Any binder for the IS21-like element helper ATPase IstB from Burkholderiales faced a mixed surface, where helices, strands and loops set oily side chains among charged ones. The chemical problem was to cover the oily groups without leaving polar ones buried and unpaired. Nothing was measured in a lab: every structure was predicted, and every effect was judged from the computed interface.

Target sequence: MSNDIAAQLKGLKLHGMASTWPELLAQSRHTEFDPERFMKQLLMAETAERQVRSIAYQMTAARFPAHRDLKGFDFAQAHVDEALVRELSDLSFLASAHNVVFIGGPGTGKTHLASAIGIEAVQRHGKRVRYFSTVELTNALEQEKSIGKQGQIAHKLMYVDLVILDELGYLPFSQTGGALLFHLLSKLYEHTSVVIAYFGERDRRFRERDRFGWLGRCAVSIVDFLVSSGRVRAPGHWVWGMSF

Starting minibinder, 63 residues: MLDFLRAILNNDERETESTYRDGDLTVRARLRRRDDGTPTLTLRVTERPFKFIFVFFDDPDDN

Predicted structure:
């Protein structure tokens, strides 16, 4: 009787219930049976098991480039504000579909931070995350357009909570690829949060404080992008980011 | 806005925070300097319907 029920629960893919069933049955033999409490315990066990499986699935689906969580992040070497990283790690920006852009030169820890935030989102908050390099996503967008399936990637990504786009600004885009990428970002606006790791090369002239600096130029360019968000970006923004 | 960003970027204090507002556009800028002088700039930009957080990293070896 009880072995048949556990086997039937497994056959229906109710693995949380199946694993808990023998213990709950044994307990019911020694106490007065309460069918509502018994059913609640089975439902709680199944809910917990499905949550574990969902997190495992989402970790695989996200395709993070390496397991680089916050525990392994060296704040002293990365030269990043730890209080800011802790604030972003609470993921409040996801609730309003806010976007985050990390901007800096190579070796500043942007990929690790972006991955760590994504891993935190999946493992501790049960969120749906997808990670792409810029080249990977741009190539996929160009391929779907070439085969007449434009819009499928955008449709899929509107069902996730967070998209991480890495290596932006590292290599130049084709004009078509850049336009497709910005069109995707405009479709995700207010549906899916985007974390971008933007690799801006710095000119040594822009480190001088009396000349506004590289940080100031990047800030102006990014704010101009915000004002025009949702349209194909003017080439000036991309040319400025690549002409370092 | 350019003057706003220049003012905060030229500040040498360990921590500076300022807000720029123009209509529906709000920019909250925070500049923090680590003990080694390394700056981090954060811009929290809100313009309906757009909401962005920009985090700028700077290289401490600009000597």

Each step made one or more swaps in the parent, the best design up to that point. The first parent had no reliably predicted position on the target.

## Step 1: K51R

Following K51R, the binder was predicted to bind as well as before. The swap kept a positive charge on the binder's fourth strand, and neither version docked convincingly. The parent stayed.

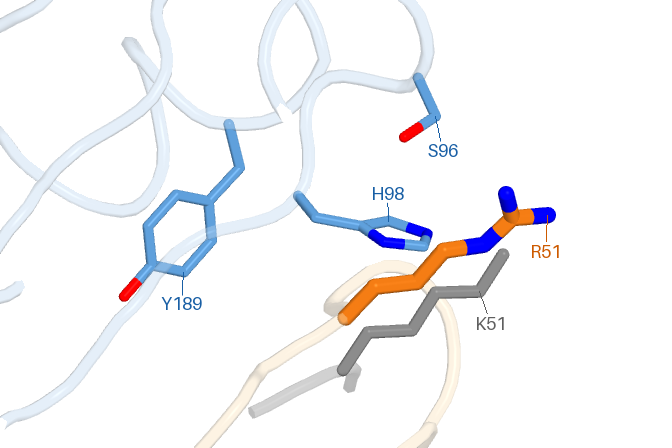
K51R near target S96, H98 and Y189, with the old side chain gray, the new one orange and target residues blue. Each close-up shows one of several predicted models, with close polar atoms joined by dashes; the discussion ignores those that don't recur across predictions.

## Step 2: L9M + F50L

In this binder, L9M + F50L did not alter predicted binding. Both positions, in the helix and fourth strand respectively, remained hydrophobic. Docking was still uncertain, and the pair was dropped.

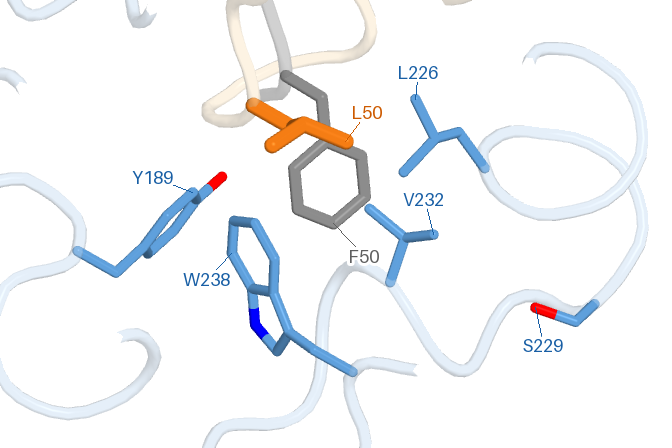
F50L with target Y189, L226 and W238.

## Step 3: R6N + D62T

R6N + D62T was neutral for modelled binding. Removing a positive charge from the helix and a negative one from the tail produced no dependable interface, so neither swap was kept.

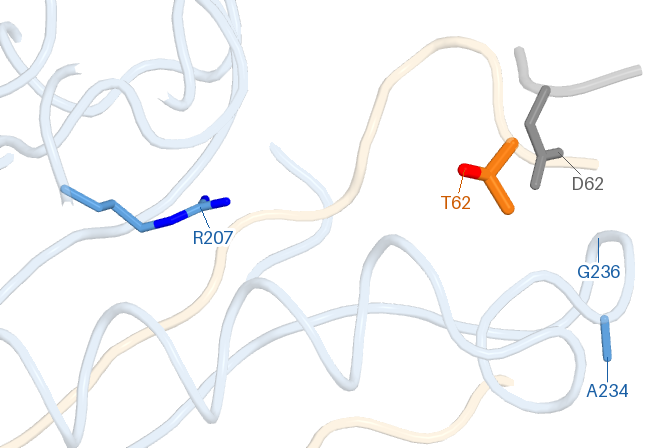
D62T with target R207, A234 and G236.

## Step 4: R32W + F50M

Following R32W + F50M, expected binding was about unchanged. The second strand gained an aromatic side chain and the fourth lost one, but the binder's placement remained unresolved. The parent stood.

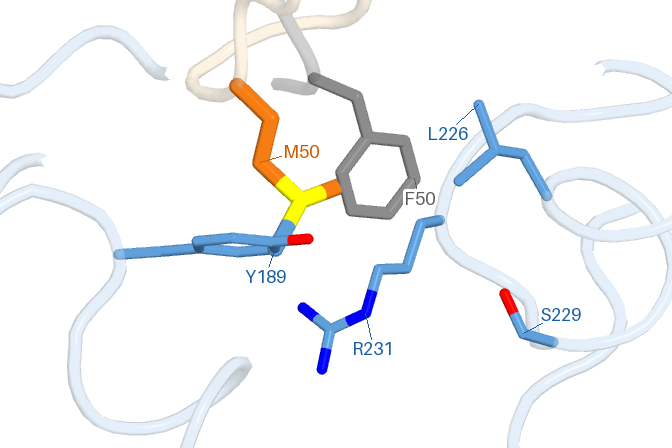
F50M with target Y189, L226 and R231.

## Step 5: L5F

L5F did not alter computed binding. A larger hydrophobic group on the helix left no trustworthy contacts to interpret, and it was discarded.

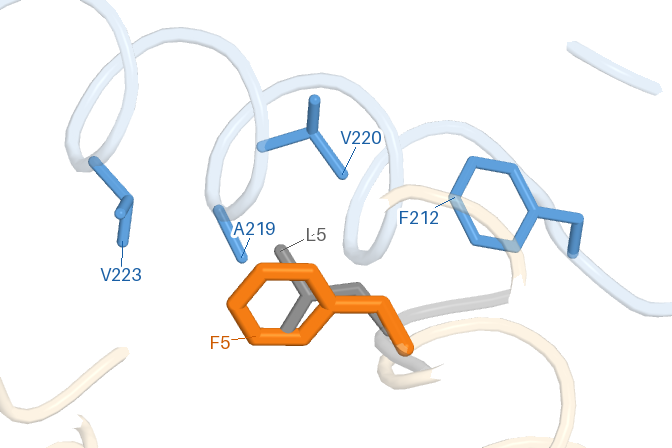
L5F with target F212, A219, V220 and V223.

## Step 6: L43V + D58M

L43V + D58M was predicted to be neutral for binding. Shortening a third-strand side chain and making a loop acid oily did not settle the binder, and both swaps were set aside.

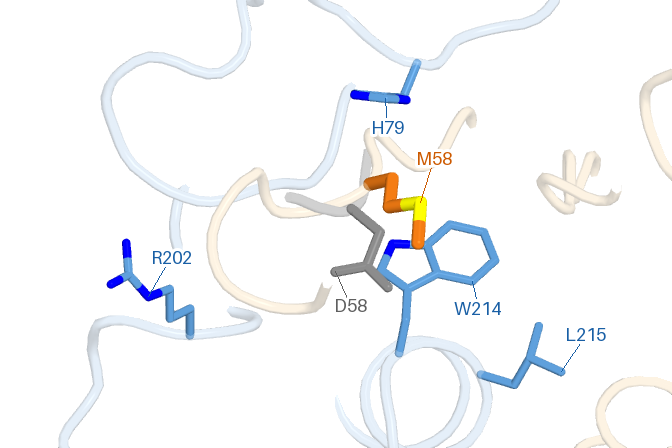
D58M with target H79, R202 and W214.

## Step 7: R34Q + P60S

With R34Q + P60S, the binder was expected to bind much as before. It lost a second-strand charge and a rigid tail residue without finding a clear position. The parent remained.

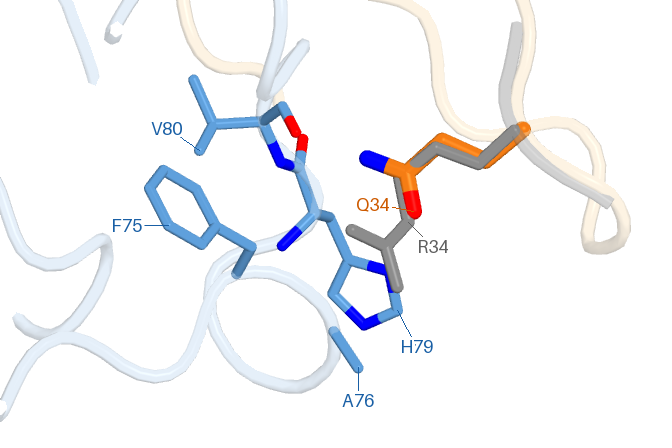
R34Q with target F75, A76, H79 and V80.

## Step 8: F57M

In this binder, F57M greatly boosted predicted binding, and a defined complex appeared. At the end of the fourth strand, M57 nestled against target V80, F102, T108, G109, K110 and L113, while its backbone hydrogen-bonded to target I103.

Methionine is slender and flexible, so it probably fitted this pocket better than a rigid ring while letting the two backbones pair. This design became the parent.

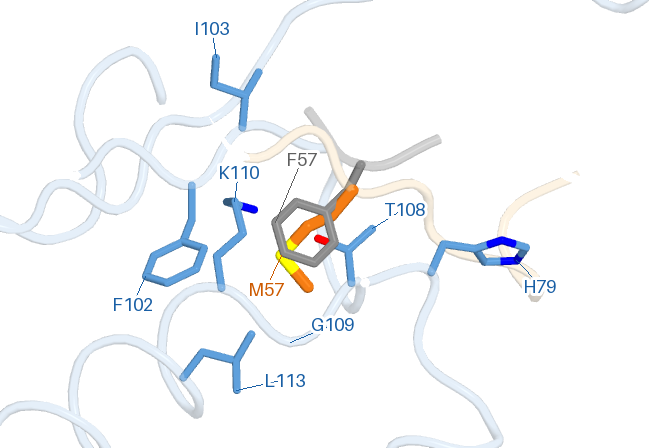
F57M with target F102, I103, T108, G109, K110 and L113.

## Step 9: T42M + I53W

T42M + I53W was highly unfavorable for modelled binding. Third-strand position 42 touched target L84 before and after. On the fourth strand, I53 had rested on target H98 and V100. W53 kept V100 and the backbone bonds to target N99 and V101, but left H98 for L84, E87 and L88.

Binder R44 lost its salt bridge to target E87, and K51 its hydrogen bond to the target S96 backbone. Tryptophan may have crowded the area, though methionine could have contributed. Both were rejected.

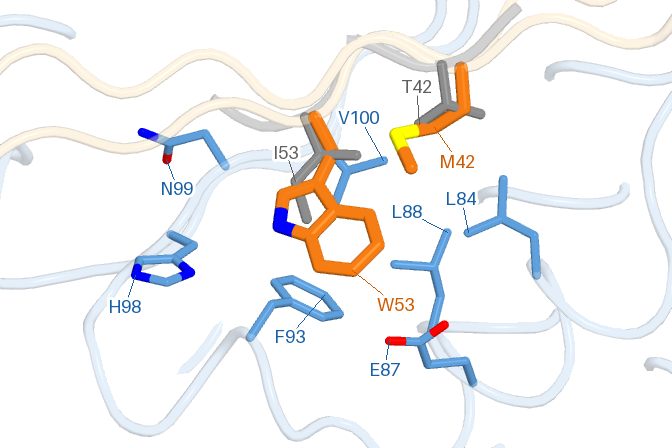
I53W + T42M with target L84, E87, L88, H98 and V100.

## Step 10: R44K + I53T

Following R44K + I53T, the binder was predicted to bind more weakly. On the third strand, K44 preserved the salt bridge to target E87. T53 retained its backbone bonds but no longer leaned on target H98 and V100, and binder K51 again lost its bond to target S96.

Threonine, smaller and more polar, plausibly covered this patch poorly, although its effect was not isolated. The parent stayed.

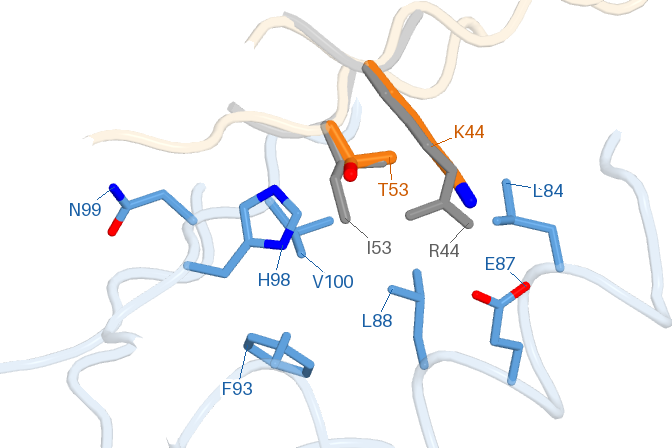
I53T + R44K with target E87, H98 and V100.

## Step 11: T40L + E47F

T40L + E47F boosted computed binding. Both swaps lay on the third strand. T40 had touched only target V80, whereas L40 spread across H79, V80 and D81. E47 had merely grazed target V227 and R231, while F47 settled against both and G230.

Binder L25 also picked up target V223, and R34 bonded to the target F75 backbone. Added nonpolar coverage at both ends of the strand was a likely explanation. The pair was carried forward.

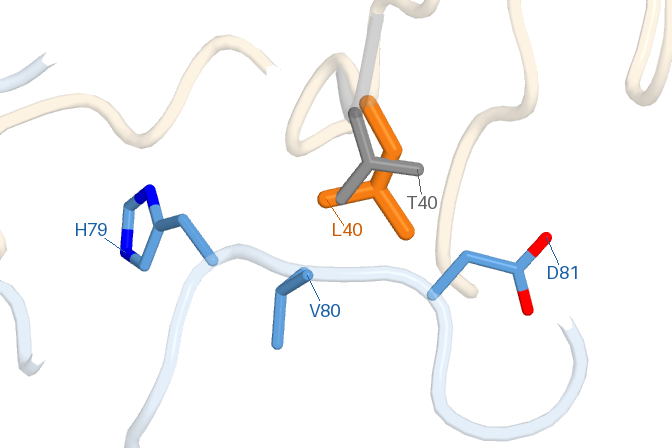
T40L with target H79, V80 and D81.

## Step 12: M1V + F54W

M1V + F54W was strongly unfavorable for predicted binding. The binder's terminal M1 had touched target V223, but V1 held no lasting contact. Fourth-strand F54 had sat among target V101, I103, I222 and L226. W54 exchanged L226 for S221 and F225.

The whole binder shifted, rearranging its helix contacts and separating L25 from target V223 and T38 from target H79. The larger ring may have forced that movement, though the lost methionine could also have mattered. Neither swap was kept.

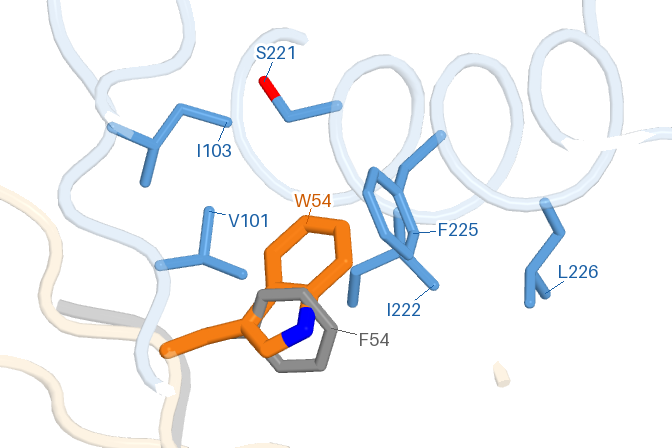
F54W with target V101, I103, S221, I222, F225 and L226.

## Step 13: R33K + P49A

After R33K + P49A, the binder was expected to bind about as strongly as before. Second-strand position 33 stayed positive, so any repulsion from nearby target R211 presumably persisted. In the loop, A49 kept proline's contact with target Y189 and added E190, to no evident benefit. The parent was retained.

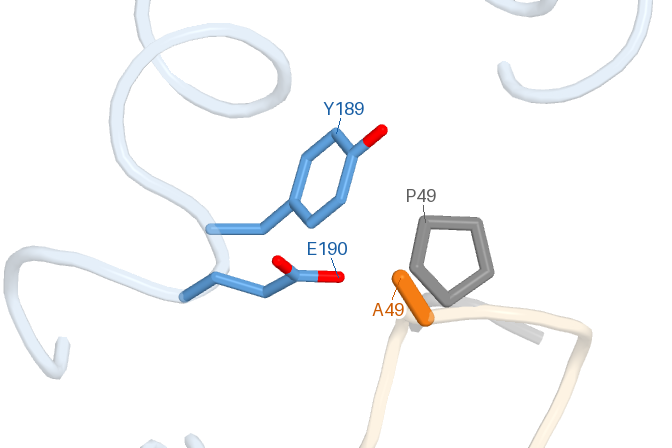
P49A with target Y189 and E190.

## Step 14: L2R + D58P

In this binder, L2R + D58P boosted modelled binding. Helix position 2 lay against target F212 with either side chain, arginine's long stem being partly nonpolar. Loop residue D58 had only brushed target H79, T108, R202 and W214. P58 rested on H79 and hydrogen-bonded to it through the binder backbone.

Proline may have steadied the segment following M57, but the two swaps shared the credit. Both were kept, despite lost hydrogen bonds from binder R34 to target F75 and binder K51 to target N99.

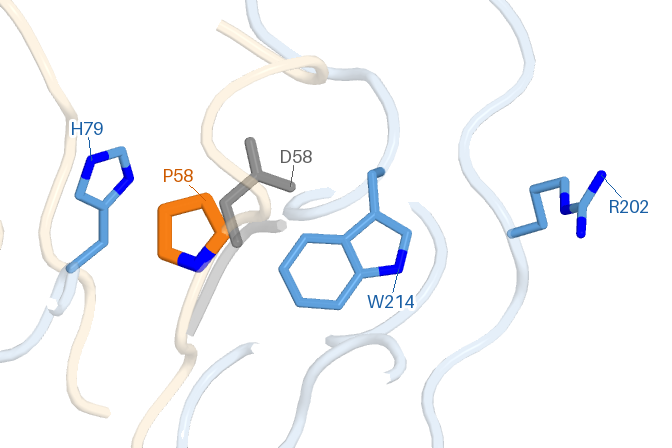
D58P with target H79, R202 and W214.

## Step 15: R34K + F54V

R34K + F54V was neutral for computed binding. K34 gave up arginine's hydrogen bonds to the backbone of target A76 and A78. V54 kept target V101 and I222 but no longer reached I103 or L226.

Binder K51 regained its backbone bond to target N99, while other contacts disappeared, including the salt bridge from binder R44 to target E87. The contacts did not explain why so many losses cost so little. The parent stayed.

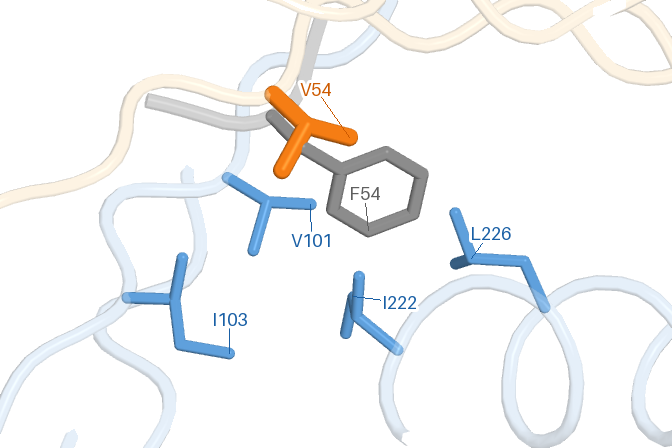
F54V with target V101, I103, I222 and L226.

## Step 16: L5A

Following L5A, the binder was predicted to bind more weakly. L5 had lain on target A219 and V220, whereas alanine scarcely reached G216. The binder moved, R2 and R6 left target F212, and D12 lost its salt bridge to target R211. Leucine apparently helped seat the binder's helix against the target's, and it was retained.

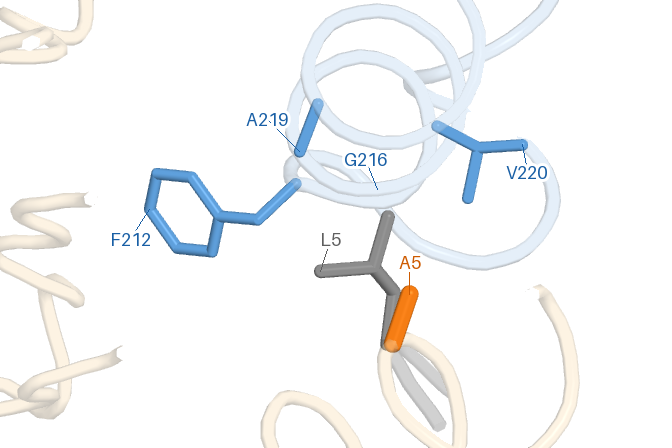
L5A with target F212, G216, A219 and V220.

## Step 17: L40T + M57F

L40T + M57F sharply reduced expected binding. Unlike leucine, T40 only skimmed target H79 and V80. F57 occupied much the same pocket as methionine and kept the backbone bond to target I103, gaining packing there but losing G109. Binder P58 lost its hydrogen bond to target H79, and R2 left target F212.

Step 8 suggested that phenylalanine caused at least part of the drop: touching similar residues did not guarantee a similar fit. Both reversions were rejected.

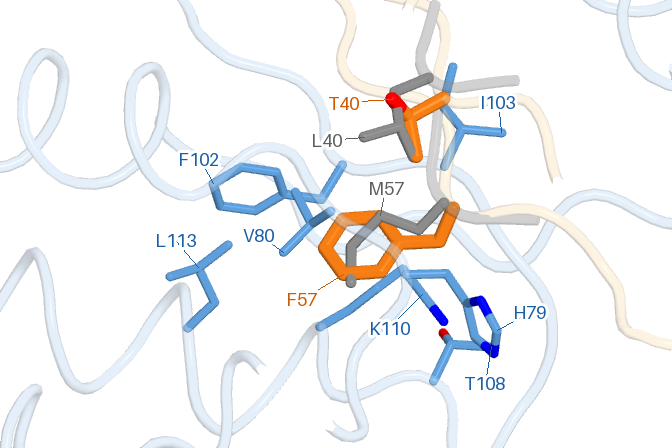
M57F + L40T with target H79, V80, F102, I103, T108, K110 and L113.

## What the target wanted

The best design came from step 14 and carried L2R + T40L + E47F + F57M + D58P. Its interface was confidently modelled, and its predicted binding far exceeded that of the start.

Final sequence: MRDFLRAILNNDERETESTYRDGDLTVRARLRRRDDGTPLLTLRVTFRPFKFIFVFMPDPDDN

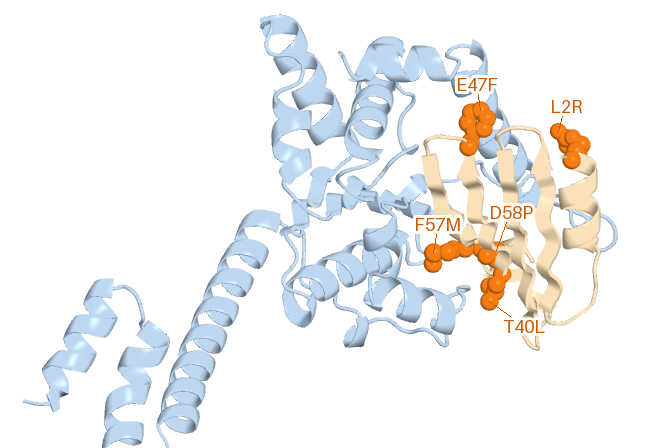
The final complex, with the target pale blue, the binder pale orange and the side chains that differ from the start as orange spheres.

The predictions favored a binder strand, residues 51 to 57, pairing its backbone with target N99, V101 and I103 and presenting hydrophobic side chains on both faces. Flexible methionine at binder position 57 had the clearest support, and leucine at 5 appeared to hold the helix on target A219 and V220.

Evidence from paired swaps favored a medium-sized hydrophobe at binder position 53 and phenylalanine or valine at 54. It also supported leucine at 40 and proline at 58 around target H79, phenylalanine at 47 by target V227, and arginine at 2 on target F212.

The predictions argued against phenylalanine at 57 and alanine at 5 and, less directly, against tryptophan at 53 or 54 and threonine at 40 or 53. The swaps accompanying those at 53 and 54 (M1V, T42M and R44K) remained suspect too. Exchanges between lysine and arginine brought no predicted gain, suggesting that well-fitted nonpolar contacts deserved attention first.